Interviewer: The target is a bacterial HEPN domain-containing protein: MNLLTLEWVEKAEGDLVTARREYHARKSPNYDAVCFHTQQAAEKYLKAFLQERGNPIPRVHSLIELLAIISNHDASFMLIQADLNLMEGYGVQFRYPGFSADKAEAKAALLAAERVCSFVRVKLNL

The starting binder is a nanobody, numbered sequentially along its chain: QVQLVEYGGGSVQAGGYLRLSCVASGSSNSIKSAGWYRQAPGKERELVASITSSGITAYADSVKGRFTISRDNAKNTVYLQMNSLKPEDTAVYYCAARFFLDPDKEYWGQGTQVTVSS

Backbone model:
């Protein structure tokens, strides 16, 4: 595995750890942060896959745009489309008043991120 | 300027073991990520193992379960423990590293020969 690819994985795992930790916080959990970090973990894992293939890393944050690029090379990534759709936009959605995640949304995002990250780990032979 | 130097290469019989060291010198710049590559005669250089600053590792399928990469951040050193060595592990082994204060550059050592005889 490319050194830079493994650095992308390290950053993604950091977001996933943060999302897990915040979801299980005993005092004043921030479910918006859970959703944000799940989207970040998924985005960085998809970018790790592109890095390992030698593709340019696109300057996009959309999980669905990344999926479109990747699926041209490996159609099996369509298996995680629903999980990526669920988290789409969580990188920006909670930046403004009027949008807040509840516990159920945060749990669903965390489970989706776990599935996405596990899928990509298999693709990277981790 | 940073220099990477490999130590611990040599000759060993099949089933034996070796430990390689890669020491970063000439700078106080800490290793961000590092890896061991190998190149056998007439073959392309291949990644053997890699490690990040947080200890996330990856291995080539051909060495999984036999080789272990590790690091000592205080010594700015990366190790490769090679167990159950096979003749097909014979190659020049190179260390490569990326550094925190020089994030766009990848540095390479000169290589150390590993020879495994049957």
């Amino acid at each position: 595995m490319n050194l830079l690819t493994l650095e992308w994985v390290e950053k993604a795992e950091g977001d996933l750890v943060t999302a897990r930790r915040e979801y299980h916080a005993r005092k004043s959990p921030n479910y918006d942060a859970v959703c944000f970090h799940t989207q970040q973990a998924a985005e960085k894992y998809l970018k790790a896959f592109l890095q390992e293939r030698g593709n340019p890393i696109p300057r996009v944050h959309s999980l669905i745009e990344l999926l479109a690029i990747i699926s041209n090379h490996d159609a099996s990534f369509m298996l995680i489309q629903a999980d990526l759709n669920l988290m789409e936009g969580y990188g920006v959605q909670f930046r403004y008043p009027g949008f807040s995640a509840d516990k159920a949304e945060a749990k669903a995002a965390l489970l989706a991120a776990e599935r996405v990250c596990s899928f990509v780990r298999v693709k990277l032979n981790l | 300027q940073v220099q990477l130097v490999e130590y611990g290469g040599g000759s060993v019989q099949a089933g034996g073991y070796l430990r390689l060291s890669c020491v970063a010198s000439g700078s106080s710049n800490s290793i961000k990520s590092a890896g061991w590559y190998r190149q056998a005669p007439g073959k392309e250089r291949e990644l053997v193992a890699s490690i990040t600053s947080s200890g996330i590792t990856a291995y080539a399928d051909s060495v999984k379960g036999r080789f272990t990469i590790s690091r000592d951040n205080a010594k700015n050193t990366v190790y490769l423990q090679m167990n159950s060595l096979k003749p097909e592990d014979t190659a020049v082994y190179y260390c490569a590293a990326r550094f925190f204060l020089d994030p766009d550059k990848e540095y390479w050592g000169q290589g150390t020969q590993v020879t495994v005889s049957s």

Designer: All the structures and binding effects discussed here are computed predictions, not measurements.

Interviewer: The first variant changes binder Ser54 to Asn and Glu106 to Asn. Ser54, in CDR2, hydrogen-bonds to target Glu10, while Glu106, in CDR3, rests against target Leu3. Does binding drop?

Designer: Yes, predicted binding drops sharply. No reliable pose emerges, so the new contacts are unknown, and neither mutation can be blamed individually.

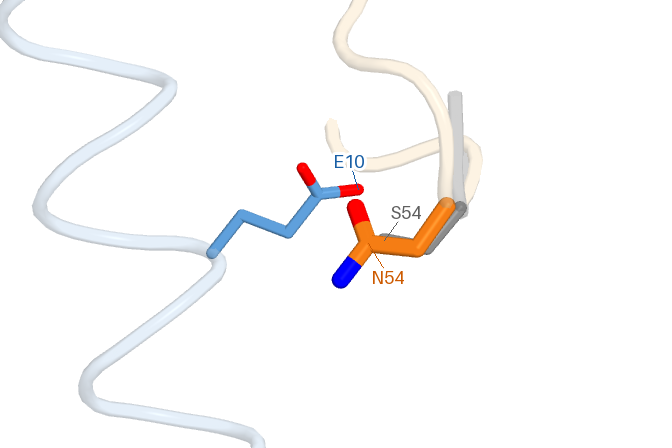
Ser54 to Asn is overlaid on the template's pose near target Glu10, with the old side chain gray, the new one orange and the target blue. Here and below, any dashes link polar atoms that lie close in one sampled model; the discussion ignores those that don't recur across predictions.

Interviewer: Binder Ser54 holds target Glu10 through both backbone and side chain. Following Ser54 to Gly, how does the variant compare with the template, our best design so far?

Designer: It is predicted to bind comparably, so the template stays. Gly54 keeps the backbone hydrogen bond, although binder Ser53 loses its bond to target Glu10 and binder Ile56 loses some packing. The side chain at 54 appears dispensable.

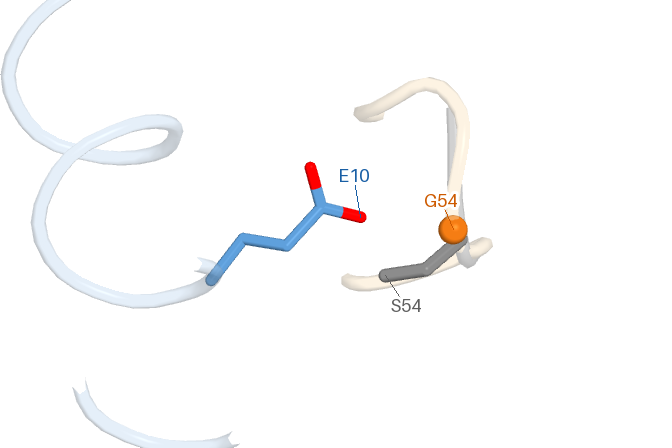
Ser54 to Gly is shown beside target Glu10.

Interviewer: Next come binder Ser33 to Gly and Thr52 to Val. Ser33, in CDR1, hydrogen-bonds to target Glu7. Thr52, in CDR2, touches target Leu6 and hydrogen-bonds to target Glu10. How does the pair alter the interaction?

Designer: The modelled interaction is diminished. Gly33 only grazes target Leu3 and Glu7, while Val52 lies against target Leu6, Glu7 and Glu10. Both hydroxyls and their hydrogen bonds are gone, but this pair cannot tell us which loss matters.

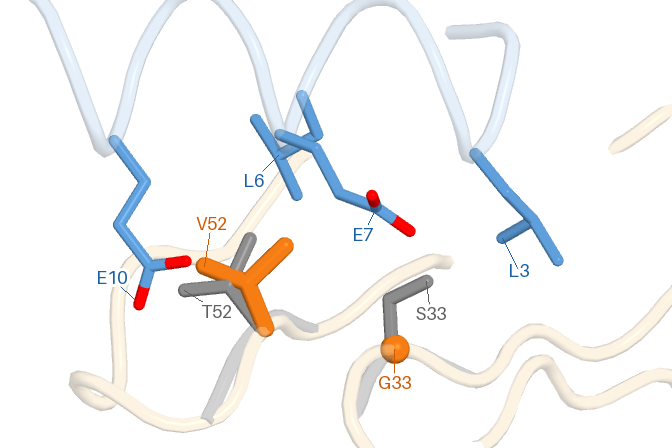
Thr52 to Val and Ser33 to Gly appear with target Leu3, Leu6, Glu7 and Glu10.

Interviewer: Binder Thr57, in CDR2, just brushes target Leu6 and Leu126. Does binding fall with Thr57 to Pro?

Designer: Yes, it falls steeply in the prediction, leaving no trustworthy pose. Proline restricts the backbone and removes an amide hydrogen, which may distort this stretch of CDR2.

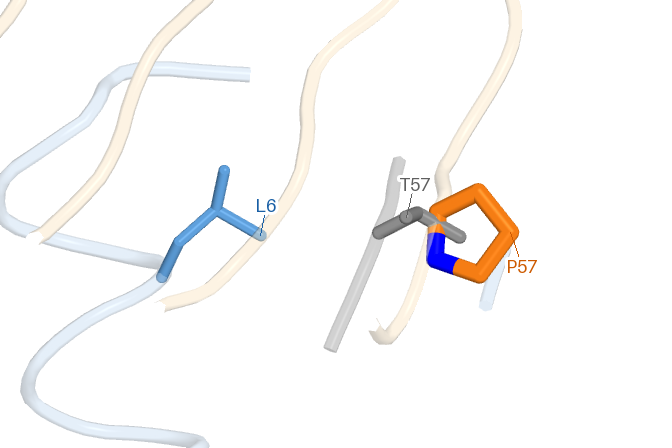
Thr57 to Pro is shown near target Leu6.

Interviewer: Binder Ala34, in CDR1, hardly reaches target Leu3. How does Ala34 to Val compare with the template?

Designer: Computed binding is similar. Val34 also hardly reaches that leucine. Binder Ser33 gains contact with target Leu3, and binder Tyr37 bonds to the backbone of target Met1, but binder Ile56 and Ala58 lose some packing. These shifts may cancel out.

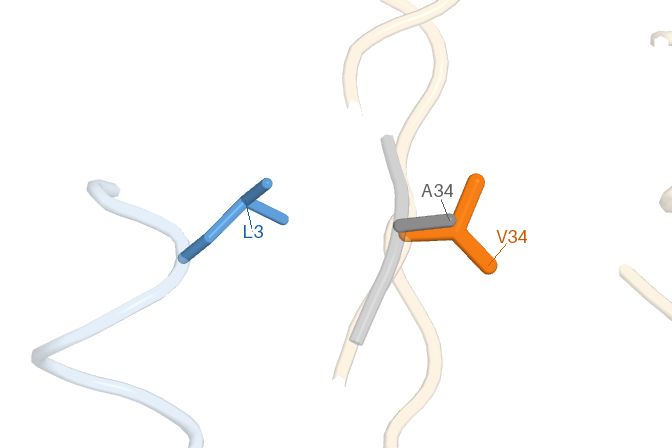
Ala34 to Val appears beside target Leu3.

Interviewer: Binder Ala96, in CDR3, also skims target Leu3. What does Ala96 to Pro do to the interaction?

Designer: It leaves the predicted interaction essentially unaltered. Pro96 makes the same marginal contact, and binder Ser50 gains a hydrogen bond to the backbone of target Met1. This position seems to accommodate proline.

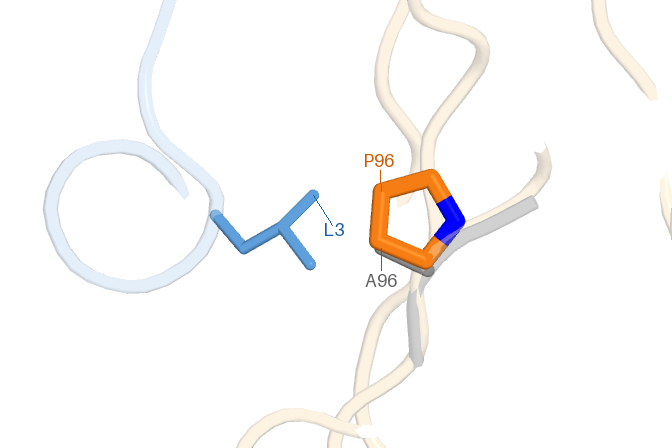
Ala96 to Pro is drawn with target Leu3.

Interviewer: Return to binder Thr57, at the edge of target Leu6 and Leu126. Does Thr57 to Val lower binding?

Designer: No, predicted binding holds steady, with the same faint contacts. Valine resembles threonine in shape, suggesting that proline's trouble here comes from the backbone and not from losing the hydroxyl.

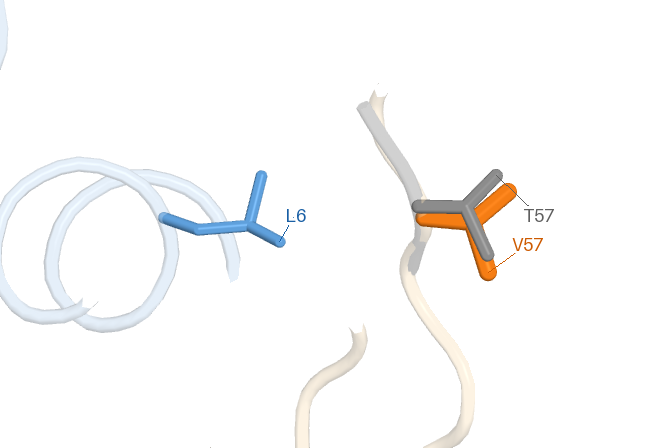
Thr57 to Val is shown near target Leu6.

Interviewer: Now take binder Thr52 to Trp with Ser54 to Gly. Both original residues hydrogen-bond to target Glu10, and Thr52 also meets target Leu6. How does this variant compare?

Designer: It is predicted to bind far worse and cannot be placed with confidence. Since Gly54 alone is tolerated, the likely cause is tryptophan's bulk crowding the target helix.

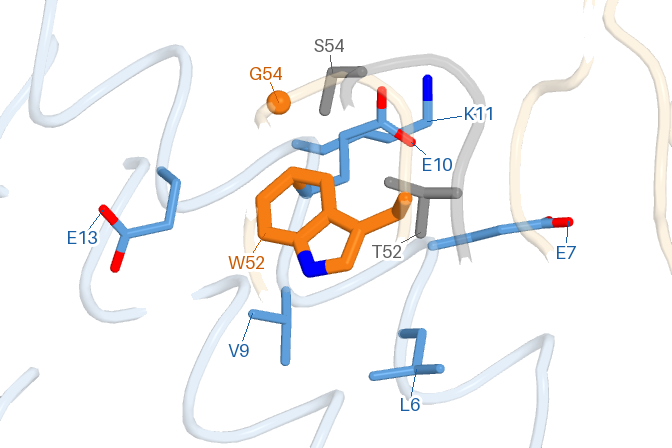
Thr52 to Trp and Ser54 to Gly appear with target residues including Leu6, Glu7, Glu10 and Glu13.

Interviewer: Binder Asp102 and Pro103, in CDR3, have no lasting contact with the target. How do Asp102 to Glu and Pro103 to Ile affect the interaction?

Designer: The computed interaction is about the same. Neither new residue engages the target, which probably explains the tolerance. Binder Glu106 loses its contact with target Leu3 at no evident cost.

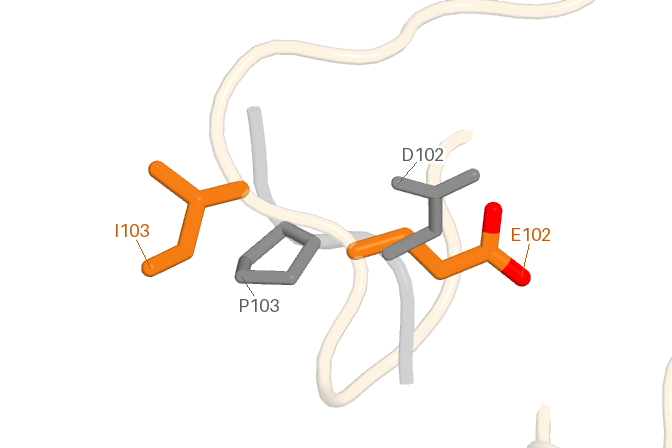
Asp102 to Glu and Pro103 to Ile are shown with no target residue close enough to draw.

Interviewer: Binder Ser33 and Thr52 hydrogen-bond to target Glu7 and Glu10, respectively. Does binding drop with Ser33 to Arg and Thr52 to Lys?

Designer: Yes, the predicted drop is large, and there is no dependable pose. Positive charges might seem suited to those glutamates, but these long side chains may not fit where short ones sit. Their separate effects are unknown.

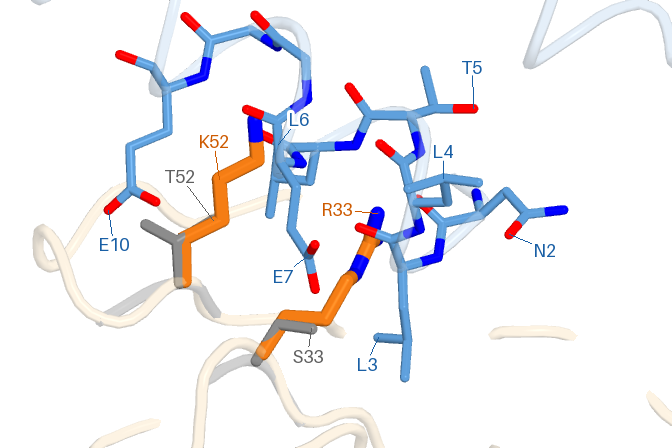
Thr52 to Lys and Ser33 to Arg are overlaid on the template's pose beside target residues Asn2 through Glu10.

Interviewer: How does binder Thr52 to Ser compare with the template, where threonine meets target Leu6 and Glu10?

Designer: It is expected to bind comparably. Ser52 preserves both contacts and the hydrogen bond. Binder Ser50 and Ser53 gain hydrogen bonds, while binder Ala58 slips off target Leu6. Threonine's methyl group seems unnecessary here.

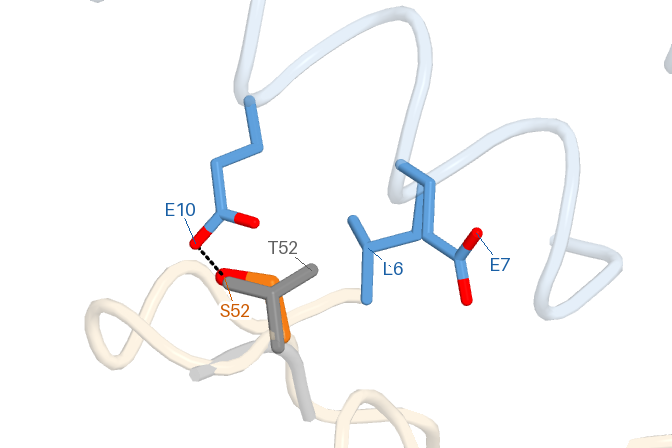
Thr52 to Ser is drawn with target Leu6, Glu7 and Glu10.

Interviewer: Binder Gly35, in CDR1, grazes target Leu3, and binder Ile56, in CDR2, lies across target Leu6, Val9, Glu10 and Glu13. How do Gly35 to Ala and Ile56 to Phe change the interaction?

Designer: It is greatly diminished in the prediction. Ala35 presses against target Leu3 and Phe56 keeps isoleucine's partners, but binder Ser53 loses its bond to target Glu10, and binder Ser54 and Ala58 lose packing. Added bulk at either position may shift the binder.

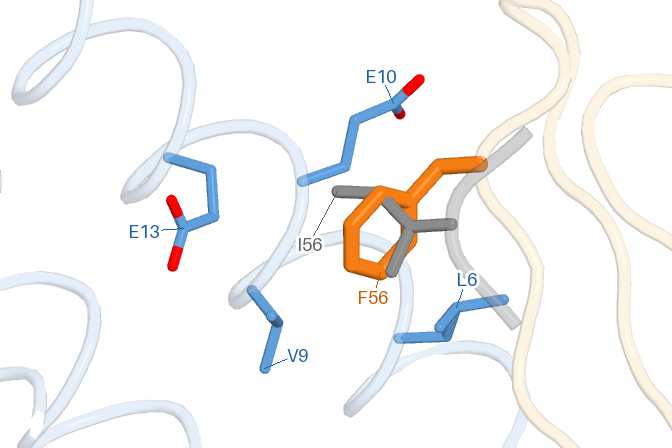
Ile56 to Phe appears against target Leu6, Val9, Glu10 and Glu13.

Interviewer: Consider binder Ser33 to Asn alone, replacing the serine that hydrogen-bonds to target Glu7. Does binding decline?

Designer: Yes, predicted binding declines severely, and the pose becomes uncertain. Asparagine can also donate hydrogen bonds, so polarity alone seems insufficient. Its size or geometry may be unsuitable.

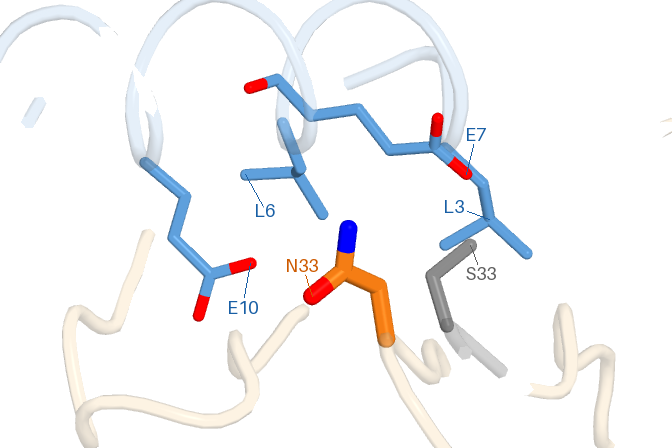
Ser33 to Asn is shown with target Leu3, Leu6, Glu7 and Glu10.

Interviewer: Next are binder Thr52 to Leu and Leu101 to Gly. Thr52 contacts target Leu6 and Glu10, while Leu101, in CDR3, has no consistent target partner. How does the variant compare?

Designer: It is predicted to bind worse than the template. Leu52 rests only on target Glu10, and Gly101 stays unengaged. Binder Ser53 and the Ser54 backbone lose their bonds to that glutamate. Despite new contacts from binder Tyr37 and Arg98, leucine may be pushing CDR2 out of position.

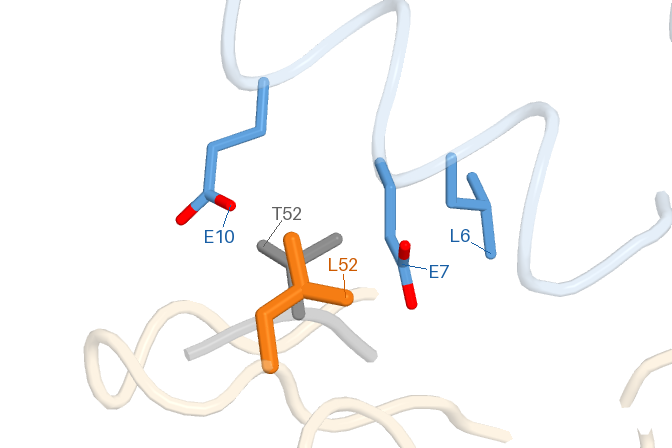
Thr52 to Leu is drawn with target Leu6, Glu7 and Glu10.

Interviewer: Now pair binder Thr52 to Val with Leu101 to Gly, again replacing the threonine on target Leu6 and Glu10 and the unengaged leucine. How is the interaction altered?

Designer: The predicted interaction is enhanced, and this variant becomes the template, carrying both mutations. Val52 gives up the hydrogen bond but nestles against target Leu6, Glu7 and Glu10. Only position 52 differs from the previous variant, so valine outperforms leucine, probably through its compact shape. Gly101 still has no stable contact, though it may contribute to the gain over the old template.

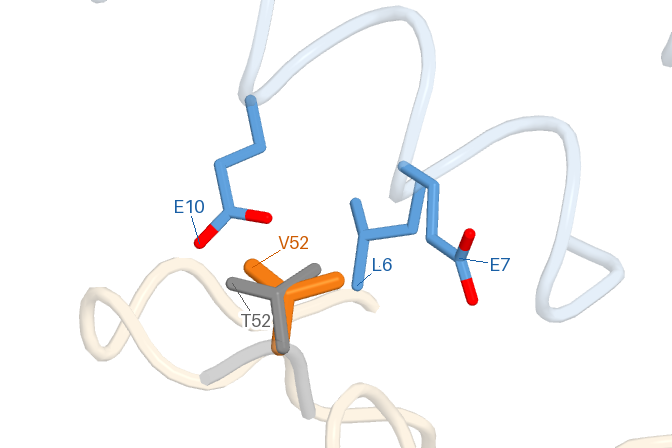
Thr52 to Val is drawn with target Leu6, Glu7 and Glu10.

Interviewer: In this template, binder Ser33 still hydrogen-bonds to target Glu7. Does Ser33 to Thr reduce binding?

Designer: Yes, computed binding drops heavily. Yet Thr33 keeps that bond and adds contact with target Leu3, while binder Lys64 loses a hydrogen bond to target Asn125. The contacts do not explain so large a drop, though space at 33 may be tight.

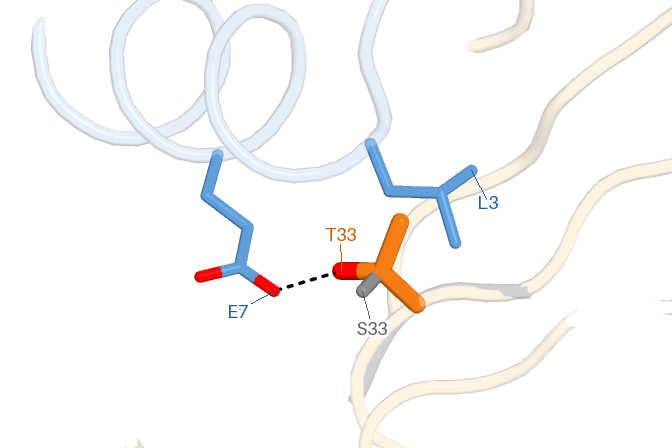
Ser33 to Thr appears beside target Leu3 and Glu7.

Interviewer: Binder Ala97, in CDR3, lightly brushes target Leu3. Following Ala97 to Gln, how does binding compare?

Designer: It is comparable in the prediction, so the template stays. Gln97 makes no persistent target contact, which may be why it is tolerated, and binder Arg98 picks up contact with target Leu4.

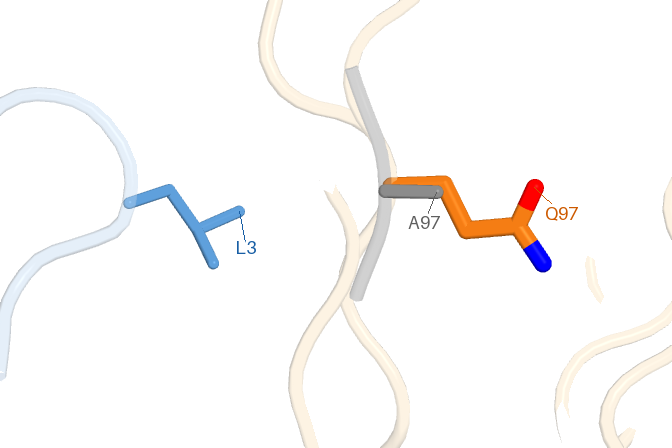
Ala97 to Gln is shown near target Leu3.

Interviewer: Binder Ser50, in CDR2, hydrogen-bonds to the backbone of target Met1 in this template. How does Ser50 to Ala alter the interaction?

Designer: The modelled interaction is enhanced, and the mutation is kept. Ala50 lightly touches target Leu3 and Leu6, and binder Tyr37 now bonds to the backbone of target Met1. Binder Ala58 loses contact with that methionine, and binder Lys64 loses its bonds to target Asn125. A small nonpolar group may suit the nearby leucines, with tyrosine taking over the hydrogen bond.

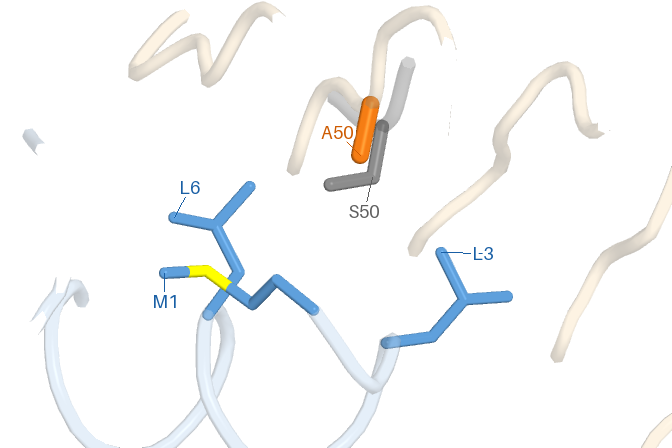
Ser50 to Ala appears with target Met1, Leu3 and Leu6.

Interviewer: Which design is best overall?

Designer: The one carrying Ser50 to Ala, Thr52 to Val and Leu101 to Gly, which is predicted to bind far better than the start: QVQLVEYGGGSVQAGGYLRLSCVASGSSNSIKSAGWYRQAPGKERELVAAIVSSGITAYADSVKGRFTISRDNAKNTVYLQMNSLKPEDTAVYYCAARFFGDPDKEYWGQGTQVTVSS

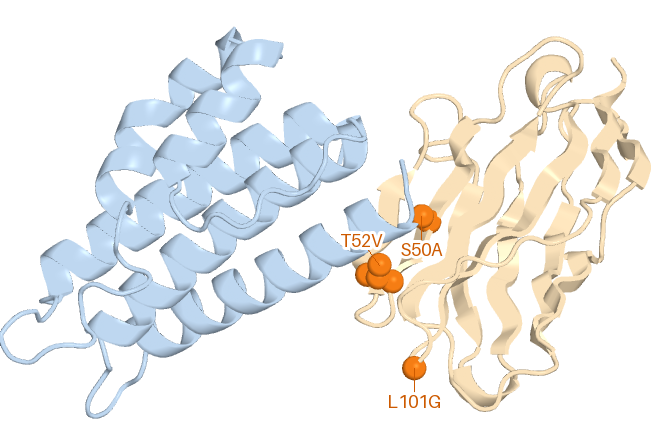
The final complex shows the target in pale blue and the binder in pale orange, with side chains that differ from the start as orange spheres.

Interviewer: What does this target want from a binder?

Designer: The predictions favor polar partners for its helical glutamates, with compact nonpolar groups alongside. In the confidently modelled final interface, target Glu7 forms salt bridges with binder Lys32 and Arg98 and a hydrogen bond with binder Ser33. Target Glu10 takes hydrogen bonds from binder Ser53 and Ser54, although glycine is tolerated at 54.

Binder Val52, Ile56 and Ala58 together cover target Leu6, Glu7, Glu10 and Glu13, while binder Arg98 and Glu106 meet target Leu3. From the binder's framework, Tyr37 and Leu47 hold target Met1, and Asp61 bonds to target Asn125. Several of these positions are never varied, so their importance is inferred from contacts alone.

On the binder, the predictions favor serine at 33, alanine at 50 and valine at 52, the last in company with Gly101. They disfavor larger residues at 33, proline at 57, Ala35 combined with Phe56, and variants with long or bulky side chains at 52. A close fit appears to matter more than keeping every hydrogen bond or adding opposite charges.